# Mutating a minibinder against the chaperone HtpG

The starting design was an 89-residue minibinder that laid its second and third helices against the molecular chaperone HtpG from Flavobacteriales. Every structure and every effect on binding described here was inferred by computation, and none was measured.

The target sequence, possibly a single domain of the protein: MTKEDEEKLKPVFEGLVSKDKFVVQFESMSETDVPMMITQSEFMRRMKEQQAMGGGGMNFMGNMPEMFNLVVNANHPLTSQILGEKSKKAQKNLAKQATDLALLAQGMLKGEELTAFIKRSVGLLSQEK

The starting binder: GDEDLDEEFEFAEVVLAALERRVRDRGARVRRAEYRAETPRAQYRLLRRRLRKAKDPEEREALRLMAVFALGDFQEALGRFREAIEAAQ

Modelled complex:
Amino acid sequence: MTKEDEEKLKPVFEGLVSKDKFVVQFESMSETDVPMMITQSEFMRRMKEQQAMGGGGMNFMGNMPEMFNLVVNANHPLTSQILGEKSKKAQKNLAKQATDLALLAQGMLKGEELTAFIKRSVGLLSQEK
Amino acid sequence: GDEDLDEEFEFAEVVLAALERRVRDRGARVRRAEYRAETPRAQYRLLRRRLRKAKDPEEREALRLMAVFALGDFQEALGRFREAIEAAQ
Repeated sequence: MTKEDEEKLKPVFEGLVSKDKFVVQFESMSETDVPMMITQSEFMRRMKEQQAMGGGGMNFMGNMPEMFNLVVNANHPLTSQILGEKSKKAQKNLAKQATDLALLAQGMLKGEELTAFIKRSVGLLSQEK
Repeated sequence: GDEDLDEEFEFAEVVLAALERRVRDRGARVRRAEYRAETPRAQYRLLRRRLRKAKDPEEREALRLMAVFALGDFQEALGRFREAIEAAQ
């Protein structure tokens, strides 16, 4: 997948998540790895380690601000399928389903969003073929 | 202060644009290094946007420190991008 292709896809995924909490990132992973996943940045892990050790001059009594990466596997067939989708509505729907699957895997899909995801998933299974 | 961070970030963005103009062959190493710079760049922008909105002093200090780390990661990634370009060309 080229840089131009990723620039076309980036707004699609950015429109599906909170821009105040997520950065969309593309990675060249194995085509058999997951199509998408949620991670925290390496510096967030370093900051948490410094806080646990009592160093770094920062001491949070509460939670750190939330920030995540939505990592899109540039080599996964599903990513190519989303890129090639001609209908903007269909492209958005497929990307939404894939993104919600990544959120579910992290326990971040809850309430009405989880209910909606399950309903869509049942619909997709009913349409198989 | 915060303005000093933004000045450093703007310079780093100029460096990124210059490196992108130098690339003639986007082999796998160059493409990977380029993409690895874009993530901390976007993280810095996100954090500064949130910092401008935040009022709670503890949240503001956390966001500022996160922005300092993201800027450092961006600067480091730019160094690696330059190295990848030089190795390929």

Helix 2 gripped with charges at both ends. At one, its E34 and E38 paired with target K3, and its R36 with target E27; at the other, its R49 and K53 paired with target D20. Between them, binder Q43, L46 and L47 gathered around target M67. Helix 3 covered a greasier surface, with its M66 and F69 resting on target F43 and M47.

Each candidate was made from the best design so far, the working design, and compared with it. Mutations always refer to the binder.

## E38L

The first candidate put leucine in place of E38, a helix 2 glutamate that formed a salt bridge with target K3. The predicted effect was roughly neutral, and the starting design stayed. Leucine found no lasting partner on the target, which suggests that this salt bridge was dispensable, perhaps because binder E34 paired with the same lysine.

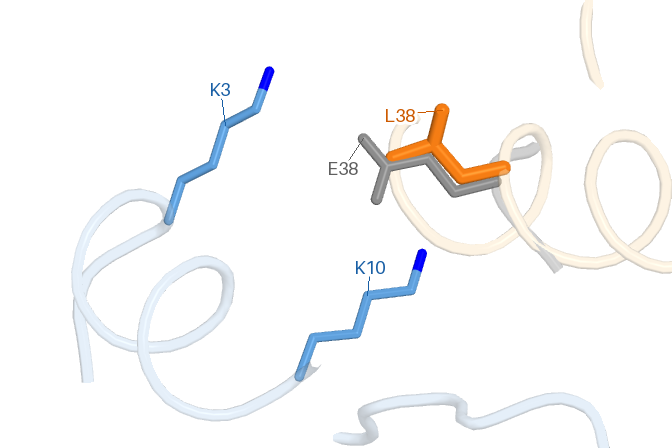
E38L beside target K3 and K10, with the old side chain in gray, the new one in orange and target residues in blue. Only one of the repeated predictions is pictured each time, with dashes for its possible hydrogen bonds; the description keeps to bonds found in a majority of the models.

## L47M/E58G

On helix 2, L47 leaned against target M67, while E58 on helix 3 only grazed target F60. Changing them to methionine and glycine had a strongly negative predicted effect. The methionine reached target F43 as well as M67, and the glycine made no stable contact. Glycine may have loosened its helix, or flexible methionine may have fitted less well than leucine.

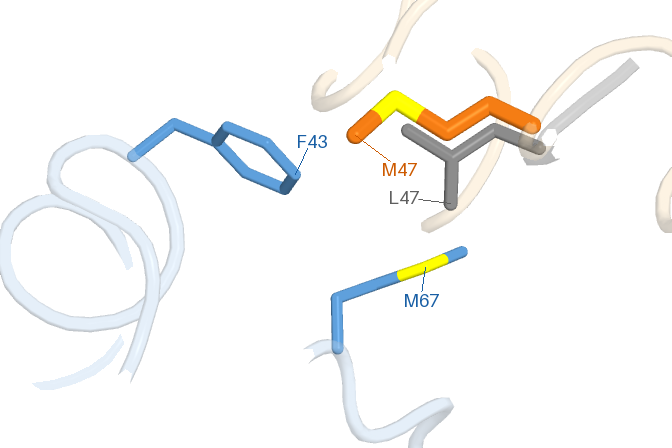
L47M with target F43 and M67.

## R50H

Here histidine replaced R50, a helix 2 arginine that lay against target D20 and hydrogen-bonded to the backbone of target D20 and E66. The predicted effect was close to nil, so the mutation was not kept. Histidine held the bond to D20, gave up E66 and touched target M67. Neighbouring contacts shifted too, and the gains and losses apparently cancelled.

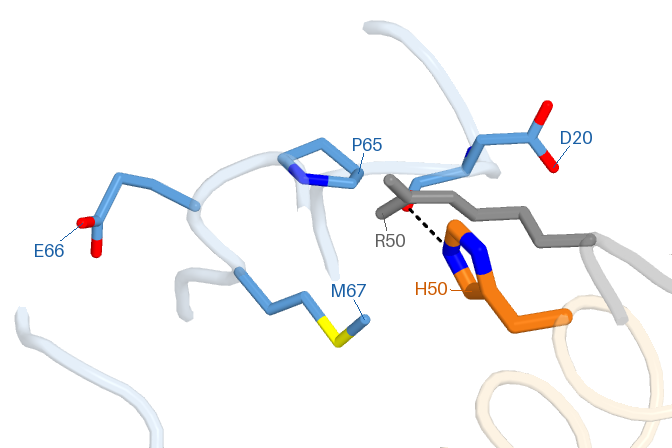
R50H among target D20, P65, E66 and M67.

## E34V/Q43F

Two polar residues of helix 2 became hydrophobic. E34 had paired with target K3, and Q43 had sat against target V23 and M67 while hydrogen-bonding to target N69. The predicted effect was sharply negative, and the binder could no longer be placed reliably. Phenylalanine is bulkier than glutamine and cannot make its hydrogen bond, a plausible cause, though the lost charge may also have mattered.

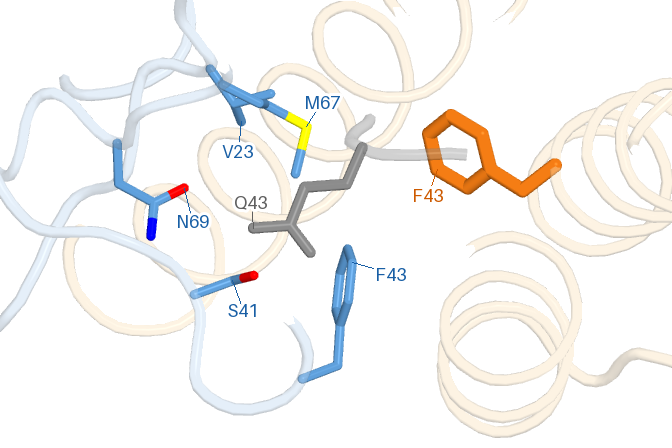
Q43F laid onto the earlier design's pose, with target V23, F43, M67 and N69.

## E59D/F69Q

On helix 3, E59, which just brushed target P65, was shortened to aspartate. F69, which covered target F43, R46 and M47, became glutamine. This pair had a large negative predicted effect and left the binding arrangement uncertain. Removing an aromatic ring from a mostly hydrophobic patch seems the likelier cause, although neither mutation was tried alone.

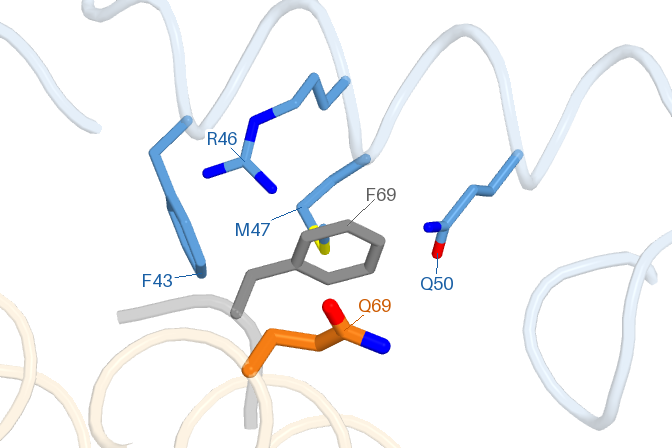
F69Q facing target F43, R46, M47 and Q50.

## Y35F/A70L

This candidate removed the hydroxyl from Y35, which lay against target E6 from helix 2, and enlarged A70, which touched target F43 from helix 3. Its predicted effect was heavily negative, with no trustworthy model of the complex. Leucine may have crowded a space suited to alanine, or position 35 may have needed a polar group.

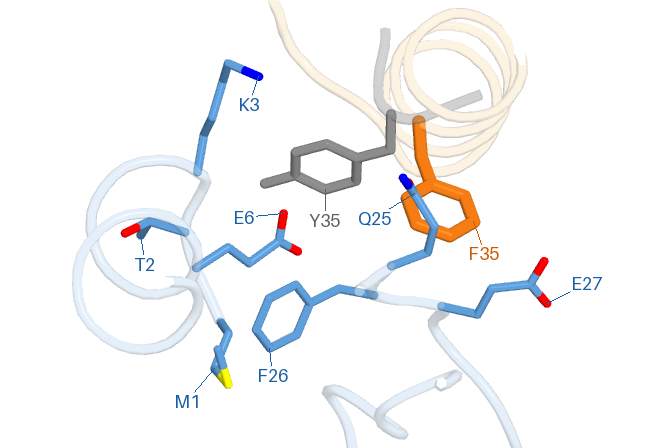
Y35F near target K3, E6, Q25 and E27.

## Y35N/F69W

The same tyrosine beside target E6 now became asparagine, and F69, over target F43, R46 and M47, became tryptophan. The predicted effect was positive, and this became the working design.

Asparagine made a hydrogen bond to target E6. Tryptophan kept the old ring's partners and extended to target Q50, while binder L47 picked up target F43. Both a polar partner for the glutamate and a broader ring over the patch make chemical sense, but the credit cannot be divided between them.

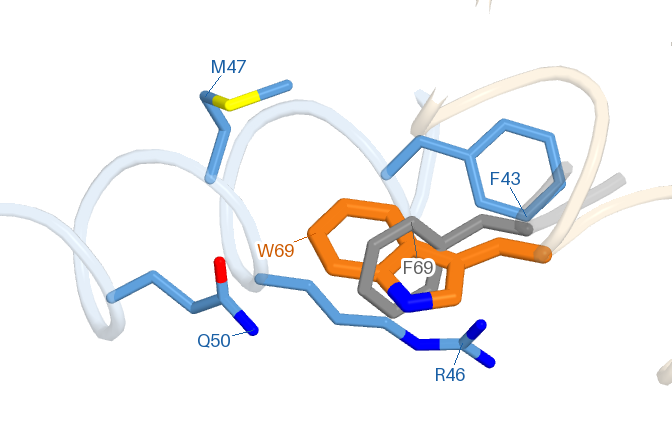
F69W facing target F43, R46, M47 and Q50.

## A42I/L65M

Next, A42 on helix 2, which touched target V23, grew to isoleucine, and L65 on helix 3, which touched target M47, became methionine. Together they produced a strongly negative predicted effect. Each kept its partner, but further along helix 2, contacts with target K19, D20 and K21 were lost. Possibly the branched isoleucine propped that helix away from the surface.

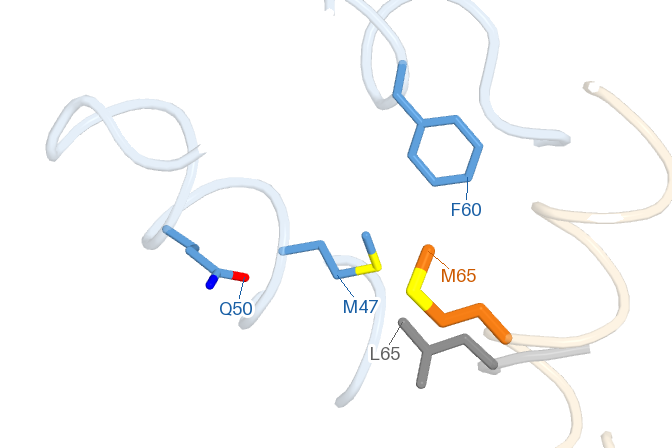
L65M with target M47, Q50 and F60.

## L46I/R50E

L46 nestled between target M67 and the stretch from K19 to F22, and R50 bonded to the target backbone at D20 and E66. They became isoleucine and glutamate. The predicted effect was negative by a wide margin. Isoleucine retained only target D20 and M67, while glutamate lost both hydrogen bonds and brought its negative charge close to D20. Repulsion and thinner packing could both have contributed.

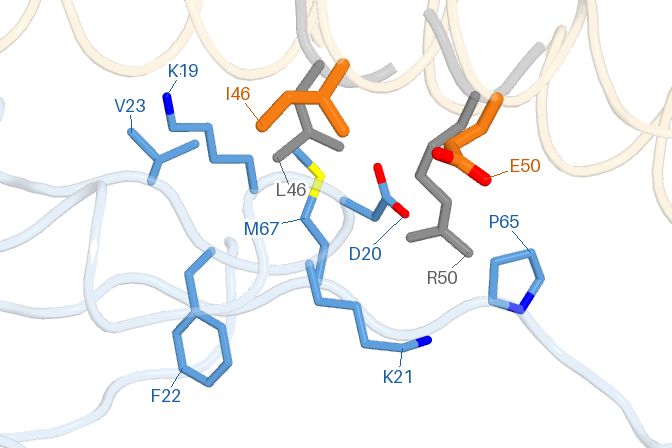
L46I and R50E with target K19 through V23, P65 and M67.

## R50H, alongside N35 and W69

Histidine was tried again at position 50, where the arginine bonded to the backbone of target D20 and E66 and lay against D20 and P65. This time the predicted effect was positive, and H50 joined the working design.

The ring kept the D20 bond and settled against target D20, P65 and M67, while binder E59 and L63 gained contact with target M64. A compact hydrogen-bond donor may have let the helices seat differently. Since the same mutation had been neutral earlier, its value appeared to depend on the surrounding sequence.

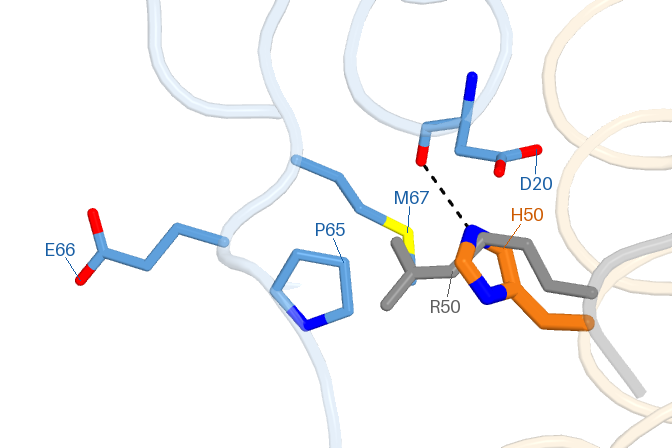
R50H among target D20, P65, E66 and M67.

## W69H

W69 spanned target F43, R46, M47 and Q50, and this candidate exchanged it for histidine. A large negative predicted effect followed. Of those partners, the histidine touched only F43. With nothing else mutated, the natural inference is that this patch called for a broad, mostly nonpolar ring, which also fits the earlier glutamine result.

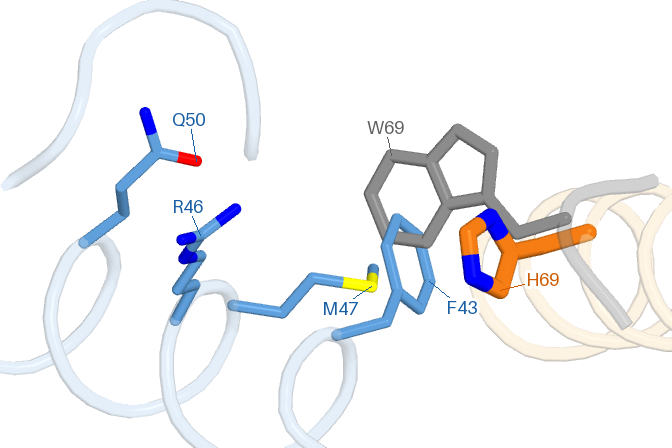
W69H facing target F43, R46, M47 and Q50.

## R49H/L65V

Histidine replaced R49, which hydrogen-bonded to the backbone of target K19, and valine replaced L65, which rested on target M47. The predicted effect was sharply negative. Histidine bonded to target D20 instead, and valine still touched M47, but binder D73 lost its salt bridge to target R46. Shorter reach at either position, or valine's weak preference for helices, might have been responsible.

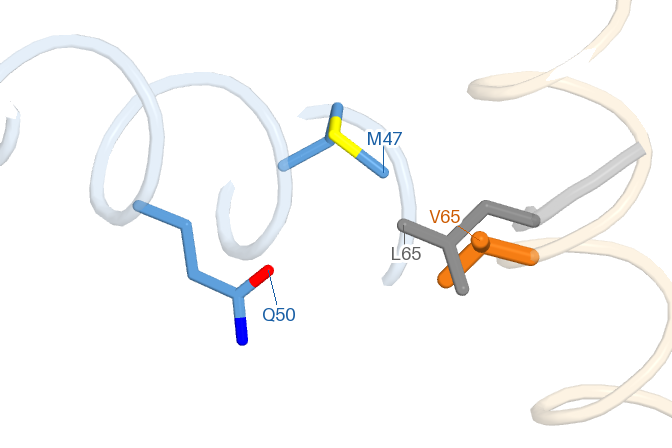
L65V beside target M47 and Q50.

## L47Y

L47, tucked against target F43 and M67 in the middle of the interface, became tyrosine. That single mutation had a strongly negative predicted effect, and no dependable placement of the binder emerged. A large ring with a polar tip was probably hard to accommodate in this hydrophobic spot.

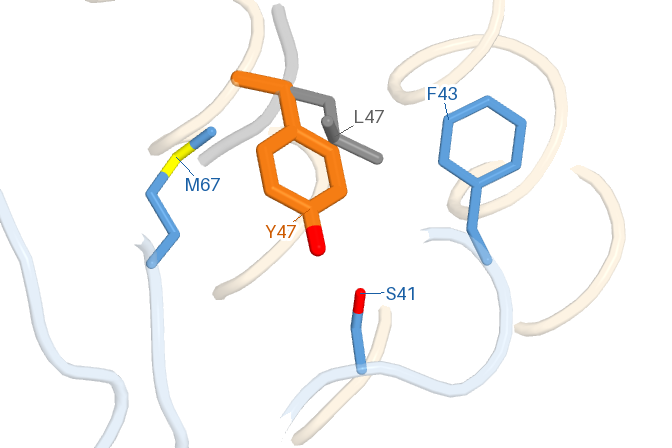
L47Y with target S41, F43 and M67.

## L47I/L65F

The leucine against target F43 and M67 now became its isomer, isoleucine, while L65, on target M47, became phenylalanine. In the prediction, the effect was heavily negative. Both new residues kept those partners, yet binder W69 lost target M47 and Q50. The phenylalanine, one helical turn away, may have displaced the tryptophan, though isoleucine's different branching could also have shifted the fit.

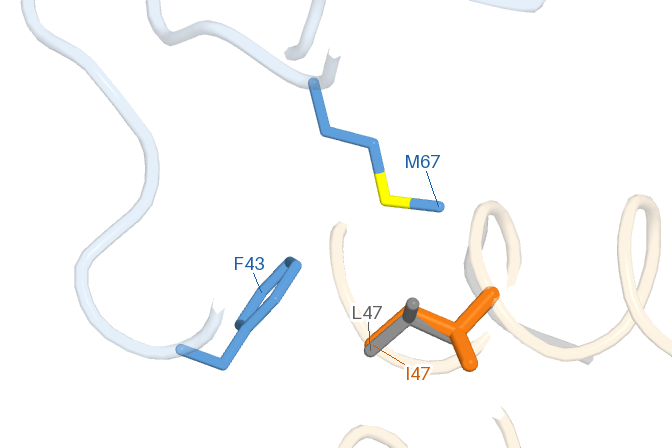
L47I with target F43 and M67.

## L47F

Phenylalanine alone then took the place of L47 beside target F43 and M67. The predicted effect was large and negative. The ring touched both residues, and contacts even appeared elsewhere, so the contacts do not explain the result. Taken with tyrosine, it suggests that aromatic bulk was unwelcome here even without a hydroxyl.

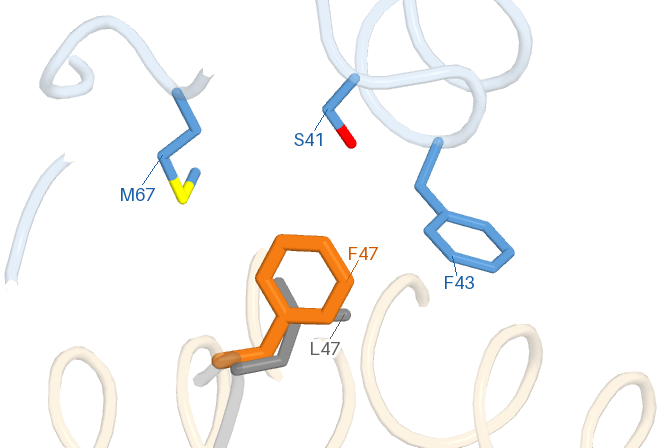
L47F with target S41, F43 and M67.

## L47M/E59R

This candidate combined methionine in place of L47, the partner of target F43 and M67, with arginine in place of E59, which lay against target M64. The predicted effect was negative. Methionine kept only M67, and arginine moved to target N63, touching it and bonding to its backbone. Binder Q43 also lost target V23, and binder H50 lost target M67, so looser central packing may have outweighed the new bond.

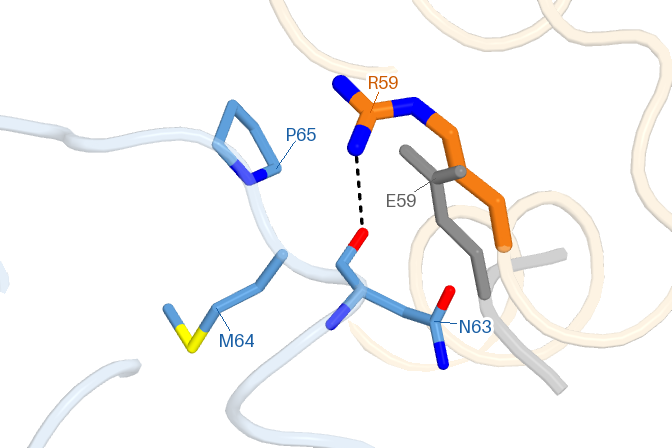
E59R beside target N63, M64 and P65.

## L46M/E59L

In the working design, L46 touched only target D20 and M67, and E59 rested on target M64. They became methionine and leucine. The predicted effect was positive, and both were carried forward.

Methionine kept the old partners and added target K21, V23 and F43, while leucine lay across target N63 and M64. Further off, binder E38 gained a salt bridge to target K10 but approached the like-charged target E7. An unbranched chain may have filled the hollow better, and leucine may have suited M64 better than glutamate did; neither was tested separately.

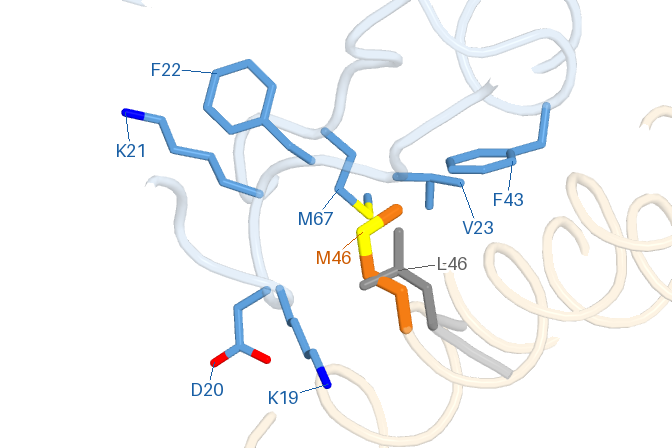
L46M with target K19 through V23, F43 and M67.

## The design carrying Y35N/L46M/R50H/E59L/F69W

That last candidate was the best overall. Against the starting design, the combined predicted effect of its mutations was strongly positive, and its interface was modelled with confidence.

The final sequence: GDEDLDEEFEFAEVVLAALERRVRDRGARVRRAENRAETPRAQYRMLRRHLRKAKDPELREALRLMAVWALGDFQEALGRFREAIEAAQ

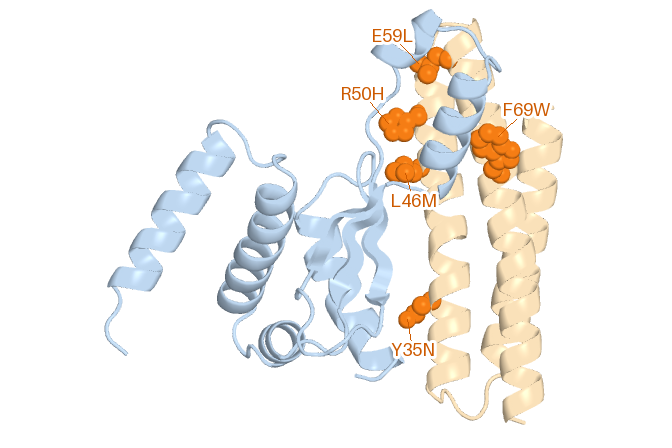
The whole final complex, with the target in pale blue, the binder in pale orange and the side chains that differ from the start as orange spheres.

## What this target wants from a binder

The predictions favored a hydrophobic centre fitted to target F43, M47 and M67. On the binder, that meant a broad tryptophan at 69, leucine at 47, and methionine at 46, which arrived together with leucine at 59. Binder M66 shared this centre but was never varied.

Around it, they favored hydrogen-bonding side chains: histidine at 50 for the backbone of target D20, once N35 and W69 were present; asparagine at 35 for target E6; and the original glutamine at 43 for target N69. Positive charges at binder 49 and 53 complemented target D20, whereas the salt bridge from binder 38 appeared optional in the starting design.

The clearest things to avoid were aromatic rings at binder 47 and a smaller, more polar residue at 69. An acid at 50, extra bulk at 42, 43 or 70, glycine at 58 and replacements for L65 were also disfavored, though only ever in paired mutations. More contacts did not always mean better predicted binding, and the predictions seemed to favor side chains whose shape let their neighbours stay seated.